Interviewer: The target is 2-aminomuconate deaminase: MSTKEHESKNGNPIILADRAPALAHYPHGRIVNGMIYVSGISSRRLDNTYEGVKDNGDGTFDLDIKAQTKAVIENIKVILESAGATLDNVVDMTIFLTNMKDYGAMNEVYNQYFEAATGPSRTCVGVLSLPSPKLLIEIKAIALAPK

The starting binder is this nanobody: EVQLLESGGGEVQPGGSLRLSCAASGFTVSYAILSWYRQAPGKQREWVSTITPSGSTAYAESVKGRFTISRDNAKNTLYLQMSSLRAEDTAVYYCAAELLYGDELPKEKGAPLDYWGQGTLVTVKP

The two are predicted to dock like this:
């Protein structure tokens, strides 16, 4: 549900019933002052499974950085589209990796979504951890709201 | 030691109601992602509902409006209130918990992050 019914002093929330529910009190995104602030997004699904995570059945998991990167960008795209925007509206991205060894493979996927001249400004950093140890990547995006 | 124990299953007439309980030990339910799944005979296990630490909930389309997930932090227990039950709801119901980083240190490689109960059977009679 992404409607003006939940408007507050800091703008309008984007809350999607078909995307993974929040782990704390935050929406999938927030629209304010002509901008869309997308929350940090992972590959987690509505049913609490994770794209790019293969359960081996013995308590171990195989983690796939390329699959997770693709899923994160596609989840951001869905959030933006619910507000009438596209990935072309993205002006800034912050990419959090749990291991910088994945930088090259992540970029390989990322570069399929953005071009050098028109892509958003970007920061990529390594972090100690993300909210689930199944996650290799999380992305924070800021976009222009459609007029 | 993490354990999940379901109870509250049984036989019920169509249109009836049941409340399933999942008693948790070894972790605090409000720090985990908690879910209900179900598996009908001969079918794959399917997701039913999830409640997150913030209390946000999500439901499979087939149960939306009829089932309510909740938790009682004081009793460390997860619930599934089922109403308007139908024959297709007949299944073994499982609770599951995904432990997140928080007050717990990351487990050594091989330690489970996901825990499952043993299941409780719900039968909706014609």
């Amino acid at each position: 549900m992404s409607t003006k019914e939940h408007e507050s002093k800091n703008g309008n929330p984007i809350i999607l019933a078909d995307r993974a529910p929040a782990l704390a009190h935050y929406p999938h995104g927030r629209i304010v002052n002509g901008m869309i602030y997308v929350s940090g997004i992972s590959s987690r699904r509505l049913d609490n499974t994770y794209e790019g995570v293969k359960d081996n059945g013995d308590g171990t998991f195989d983690l796939d950085i390329k699959a997770q990167t693709k899923a994160v960008i596609e989840n951001i795209k869905v959030i933006l589209e619910s507000a009438g925007a596209t990935l072309d509206n993205v002006v800034d991205m912050t990419i959090f990796l749990t291991n910088m060894k994945d930088y090259g493979a992540m970029n390989e996927v990322y570069n399929q979504y953005f071009e050098a001249a028109t892509g958003p400004s970007r920061t990529c950093v390594g972090v100690l951890s993300l909210p689930s140890p199944k996650l290799l990547i999380e992305i924070k995006a800021i976009a222009l709201a459609p007029k | 030691e993490v354990q999940l124990l379901e109870s509250g299953g049984g036989e019920v007439q169509p249109g009836g109601s049941l409340r399933l309980s999942c008693a948790a030990s070894g972790f605090t339910v409000s720090y985990a992602i908690l879910s209900w799944y179900r598996q009908a005979p001969g079918k794959q296990r399917e997701w039913v509902s999830t409640i997150t630490p913030s209390g946000s909930t999500a439901y499979a389309e087939s149960v939306k409006g009829r089932f309510t997930i909740s938790r009682d932090n004081a009793k460390n227990t997860l619930y599934l209130q089922m109403s308007s039950l139908r024959a297709e709801d007949t299944a073994v119901y499982y609770c599951a918990a995904e432990l997140l980083y928080g007050d717990e240190l990351p487990k050594e490689k091989g330690a489970p992050l996901d825990y499952w109960g043993q299941g409780t059977l719900v039968t909706v009679k014609p």

How does it sit?

Designer: Mostly against target loops. Numbering each chain sequentially, the binder's CDR2 residues T52 and S54 follow target P21 to H25, while its I33, Y37 and W47 meet target L46 to N48. In CDR3, E98 makes several polar contacts, and L100, Y101 and L113 cover target S129 to K134. All structures and outcomes here are predictions, with no affinity measurements behind them.

Interviewer: Does T28→D with E104→S weaken or strengthen binding?

Designer: Neither; predicted binding is steady. Neither position holds a lasting target contact before or after. Binder Y101 loses its backbone hydrogen bond to target P131 without evident cost. The starting design remains the parent, the one we build on.

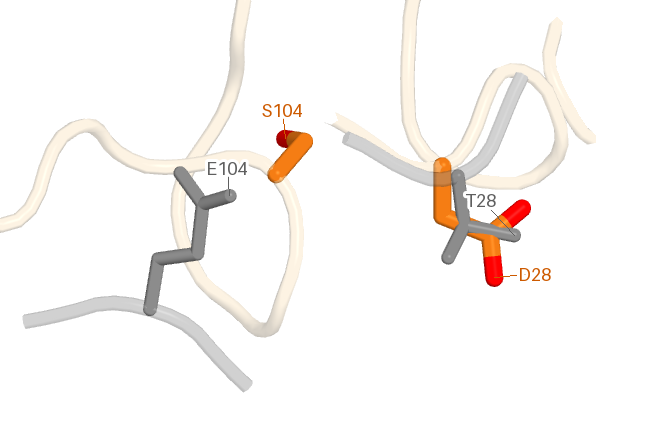
T28→D and E104→S, with old side chains gray and new ones orange; target residues, otherwise blue, are too distant to appear. These views use one predicted model apiece and draw its polar contacts as dashes; the text goes by what most predictions agree on, which may be fewer bonds.

Interviewer: Explain what E98→K with Y101→V does.

Designer: It greatly impairs predicted binding. E98 hydrogen-bonds to target N48, Y50 and S132 and forms a salt bridge with K134, while Y101 lies along target S129 to P133. The mutant cannot be placed reliably. Charge repulsion and the loss of a broad ring are both plausible causes.

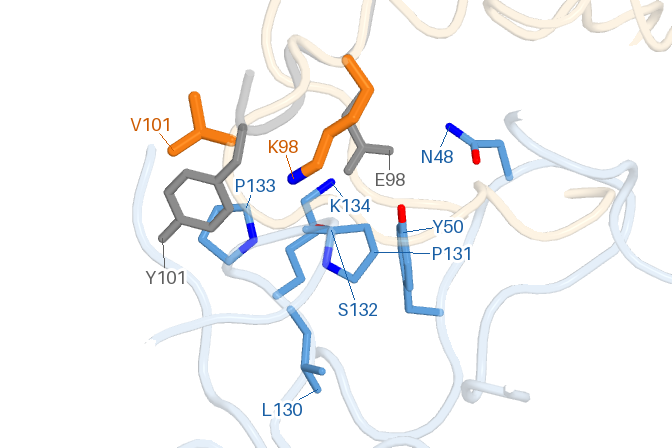
E98→K and Y101→V laid onto the parent's pose, with target N48, Y50 and L130 to K134.

Interviewer: Does S35→M with T57→V give better affinity than the parent has?

Designer: No, about equal predicted affinity. Methionine rests against target N48, which serine only grazes, and position 57 loses its faint touch on target P21. Binder S54 and L100 also lose contact with the backbone of target L23 and with S132, respectively. Neither substitution is kept.

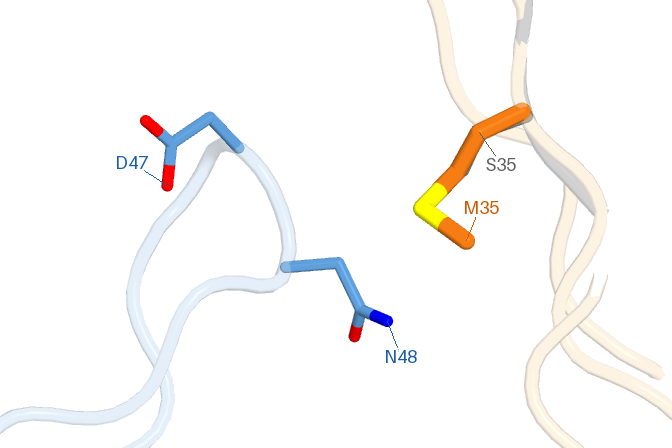
S35→M beside target D47 and N48.

Interviewer: Does T57→V with L113→I weaken or strengthen binding?

Designer: Neither, as modelled, so the parent stays. Isoleucine keeps leucine's contacts with target P133 and K134 and adds F61, suggesting that either shape fits. V57 again sits clear of the target, and the same losses at binder S54 and L100 recur.

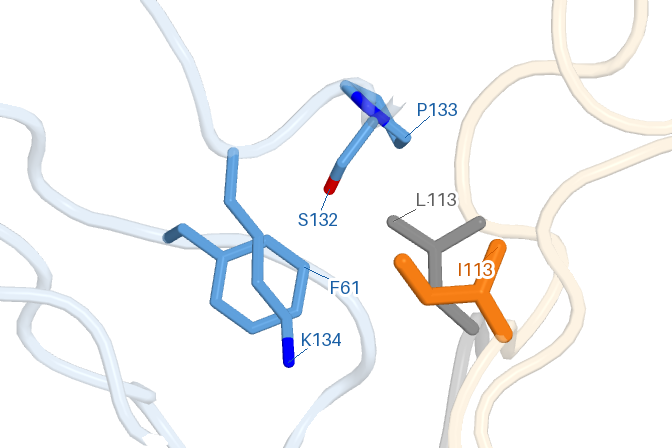
L113→I among target F61, S132, P133 and K134.

Interviewer: What do T52→V and K109→P do?

Designer: They enhance predicted binding, and this mutant becomes the parent. Valine gives up threonine's hydrogen bond and packing with target A22 but stays against P21 and L23, nonpolar neighbours that may suit it better. Position 109 has no stable contact either way, though proline could stiffen CDR3, where L105 now reaches target P133 and L113 reaches target F61. Either substitution could be responsible.

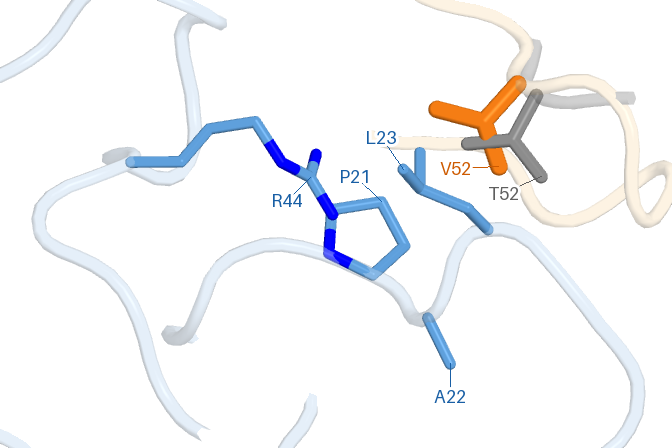
T52→V with target P21, A22, L23 and R44.

Interviewer: Does S54→H with Y101→M improve on that parent's affinity?

Designer: No, predicted affinity is poorer. Histidine hydrogen-bonds to the target backbone from A22 to A24, but serine's backbone-to-backbone bond with target L23 is gone. Methionine keeps the backbone bond to target P131 while losing tyrosine's reach to S129. Both changes could contribute.

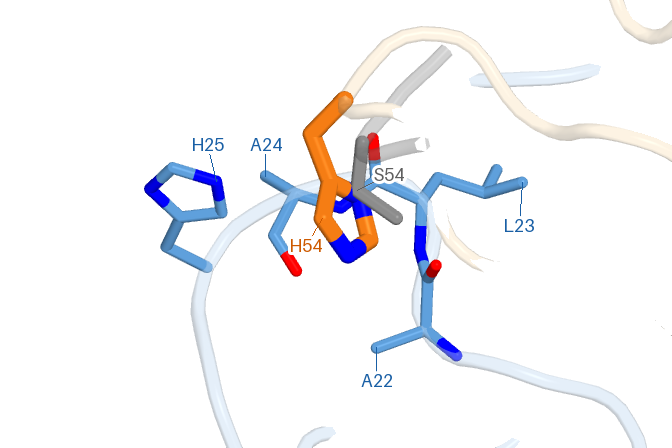
S54→H along target A22 to H25.

Interviewer: Does V52→I alone weaken or strengthen binding?

Designer: It sharply weakens predicted binding. Valine fits against target P21 and L23, whereas the isoleucine mutant has no dependable binding position. With only one carbon added, I infer that space here is tight.

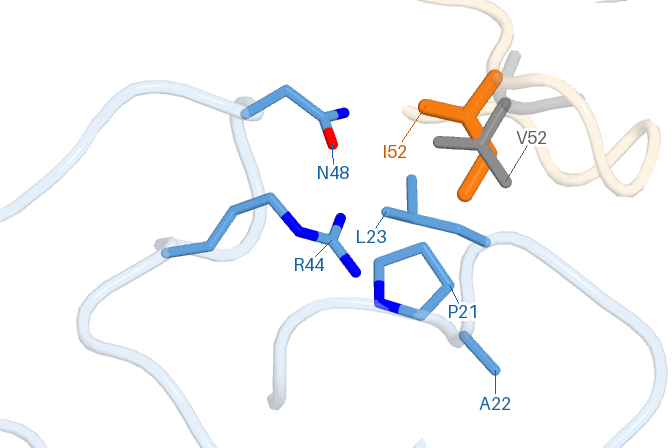
V52→I near target P21, A22, L23, R44 and N48.

Interviewer: Explain the effect of S54→N with Y101→M.

Designer: It impairs modelled binding. Asparagine preserves the hydrogen bonds to target A22 and L23 and trades the one to H25 for one to A24. Methionine again misses target S129. That casts suspicion on losing the aromatic ring, but both methionine mutants also replace S54, so the cause stays open.

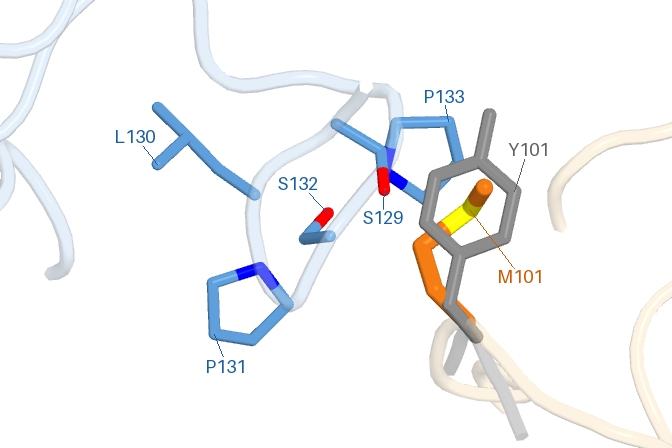
Y101→M against target S129 to P133.

Interviewer: Does P106→L with L113→N give better affinity than the parent has?

Designer: Yes, better predicted affinity, and both carry forward. Asparagine leaves target F61, stays against P133 and hydrogen-bonds to K134, whose charged amine is a natural partner for an amide oxygen. Binder P112 also gains contact with target G59. Position 106 has no lasting contact in either model, but removing a proline may let the loop resettle, so I can't divide the credit.

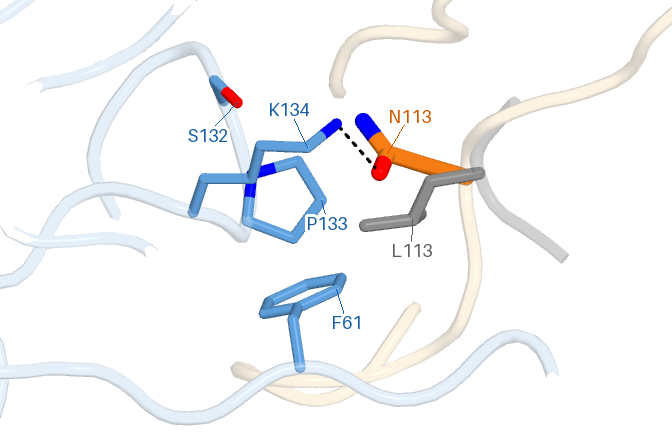
L113→N with target F61, S132, P133 and K134.

Interviewer: Does Y101→W weaken or strengthen binding?

Designer: Neither; computed binding holds level. Tryptophan covers the same target residues, S129 and P131 to P133, and adds a hydrogen bond to the L130 backbone without clear benefit. Either aromatic seems adequate, and tyrosine stays.

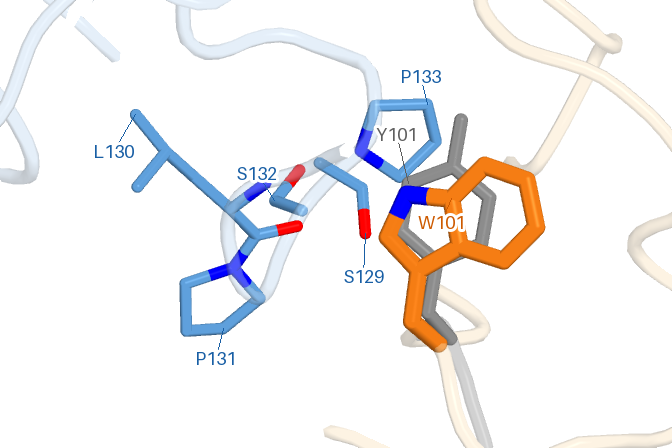
Y101→W against target S129 to P133.

Interviewer: What does S56→G do?

Designer: It leaves predicted binding essentially unchanged. Serine only brushes target P21 and A22, so glycine probably gives up little by losing that touch. The parent stands.

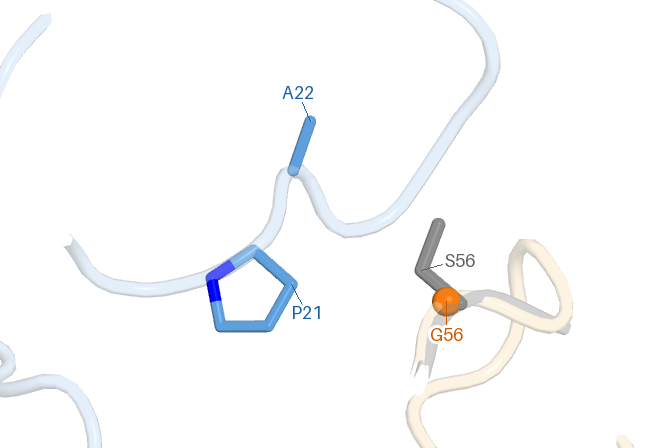
S56→G near target P21 and A22.

Interviewer: Does A58→Y with L99→Y improve affinity?

Designer: No, expected affinity is much poorer. Y58 adds target P21 to alanine's contact with L46, Y99 loses leucine's slight touch on target P133, and binder G110 gains a backbone bond to target F61. But binder S54 loses its hydrogen bonds to target A22 and L23. The bulk at 58 may lever CDR2 away, although L99→Y could also matter.

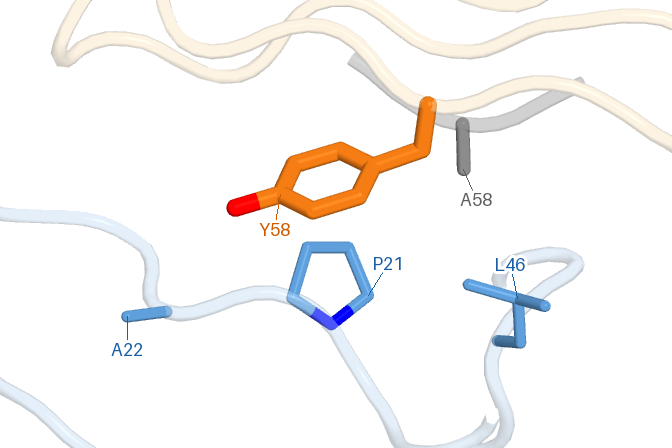
A58→Y beside target P21, A22 and L46.

Interviewer: Does V29→F weaken or strengthen binding?

Designer: It strengthens predicted binding and joins the parent. Neither side chain at this CDR1 position makes steady contact with the target, so the contacts don't explain the gain.

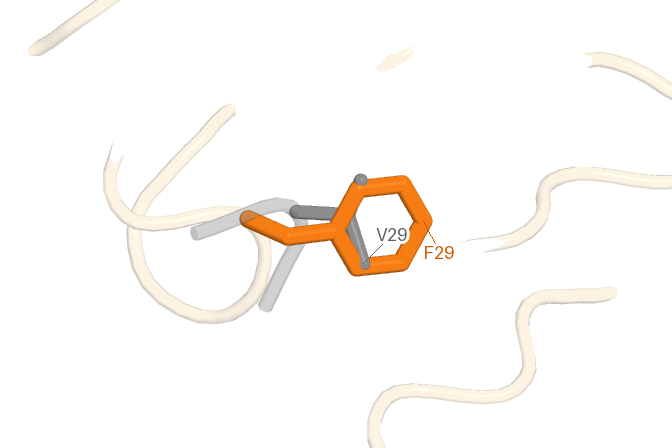
V29→F, with no target residue near enough to draw.

Interviewer: Explain what L100→H does.

Designer: It severely impairs predicted binding. Leucine lies against target P131 and S132, and histidine retains only P131. A flat, more polar ring apparently fits this spot less well than a branched hydrocarbon.

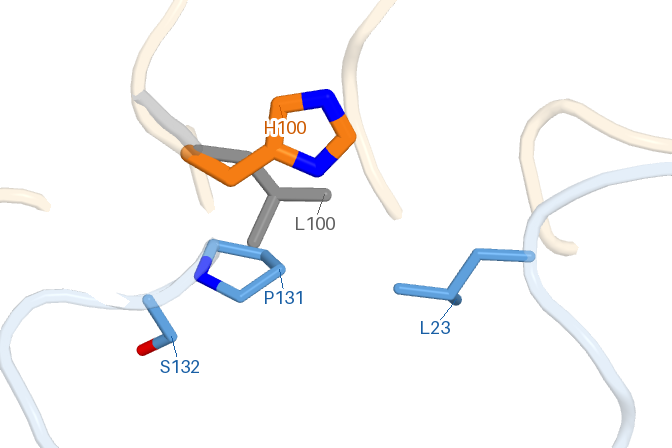
L100→H with target L23, P131 and S132.

Interviewer: Does I33→Y with N113→I give better affinity than the parent has?

Designer: No, far poorer predicted affinity. Tyrosine keeps isoleucine's contacts with target L23 and N48 and adds a hydrogen bond to R44. I113 touches target F61, P133 and K134 but lacks asparagine's hydrogen bond. Meanwhile, binder E98 loses its bond to target S132, and binder L100 shifts from target P131 to L23. The larger ring may crowd the interface.

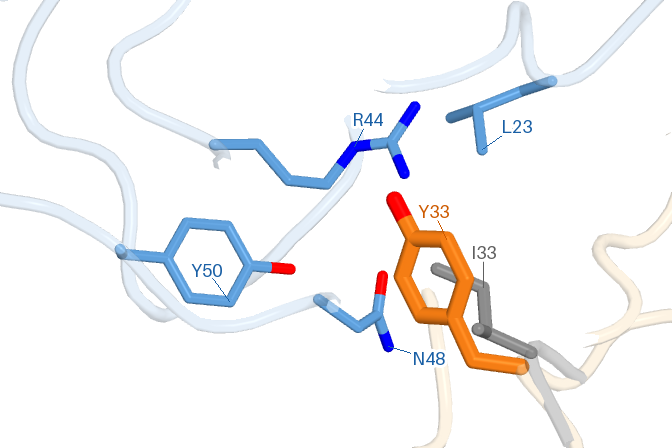
I33→Y among target L23, R44, N48 and Y50.

Interviewer: Does N113→L weaken or strengthen binding?

Designer: Neither; it's predicted to be steady, so asparagine stays. Leucine exchanges the hydrogen bond to target K134 for packing against it and F61. Binder E98 and L100 lose the same contacts as in the previous mutant, which points to I33→Y as the likelier cause of that drop. It also suggests that asparagine alone doesn't explain the earlier gain with P106→L.

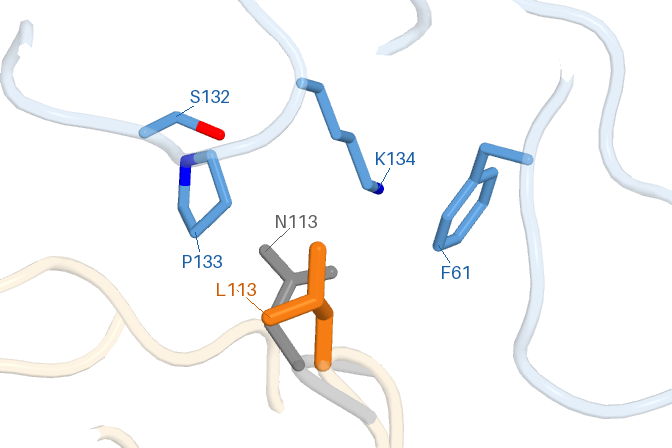
N113→L with target F61, S132, P133 and K134.

Interviewer: Which design comes out best overall?

Designer: The one carrying V29→F, T52→V, P106→L, K109→P and L113→N: EVQLLESGGGEVQPGGSLRLSCAASGFTFSYAILSWYRQAPGKQREWVSTIVPSGSTAYAESVKGRFTISRDNAKNTLYLQMSSLRAEDTAVYYCAAELLYGDELLKEPGAPNDYWGQGTLVTVKP

It is predicted to bind far better than the start, with a confidently modelled interface in which its L106 now rests on target P133.

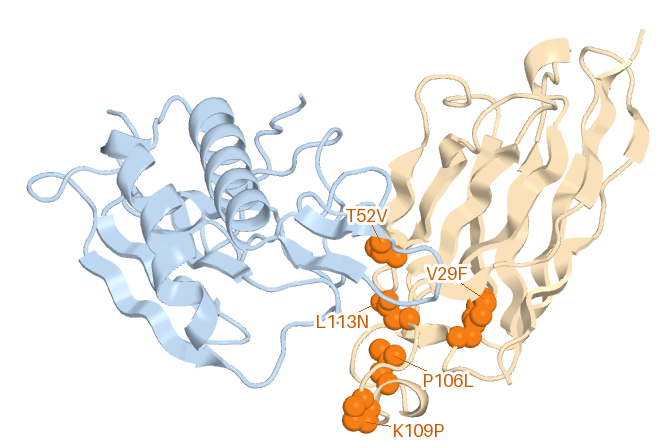
The final complex, with the target pale blue, the binder pale orange and the substituted side chains as orange spheres.

Interviewer: So what does this target want from a binder?

Designer: Along target P21 to H25, the predictions favor a compact CDR2, with valine at 52 and serine at 54 bonding to the target backbone. Nearby, they favor keeping binder A58 small and I33 aliphatic, with W47 against target L46 and D47. In CDR3, they favor E98 linking target N48, Y50, S132 and K134, leucine at 100, and tyrosine or tryptophan at 101. Binder position 113 accepts either an amide or a branched hydrocarbon, and F29 helps without a direct contact.

They argue against isoleucine at 52 and histidine at 100. With less certainty, since these substitutions come in pairs, they also discourage bulky rings at 33 or 58, a positive charge at 98, and losing the aromatic ring at 101.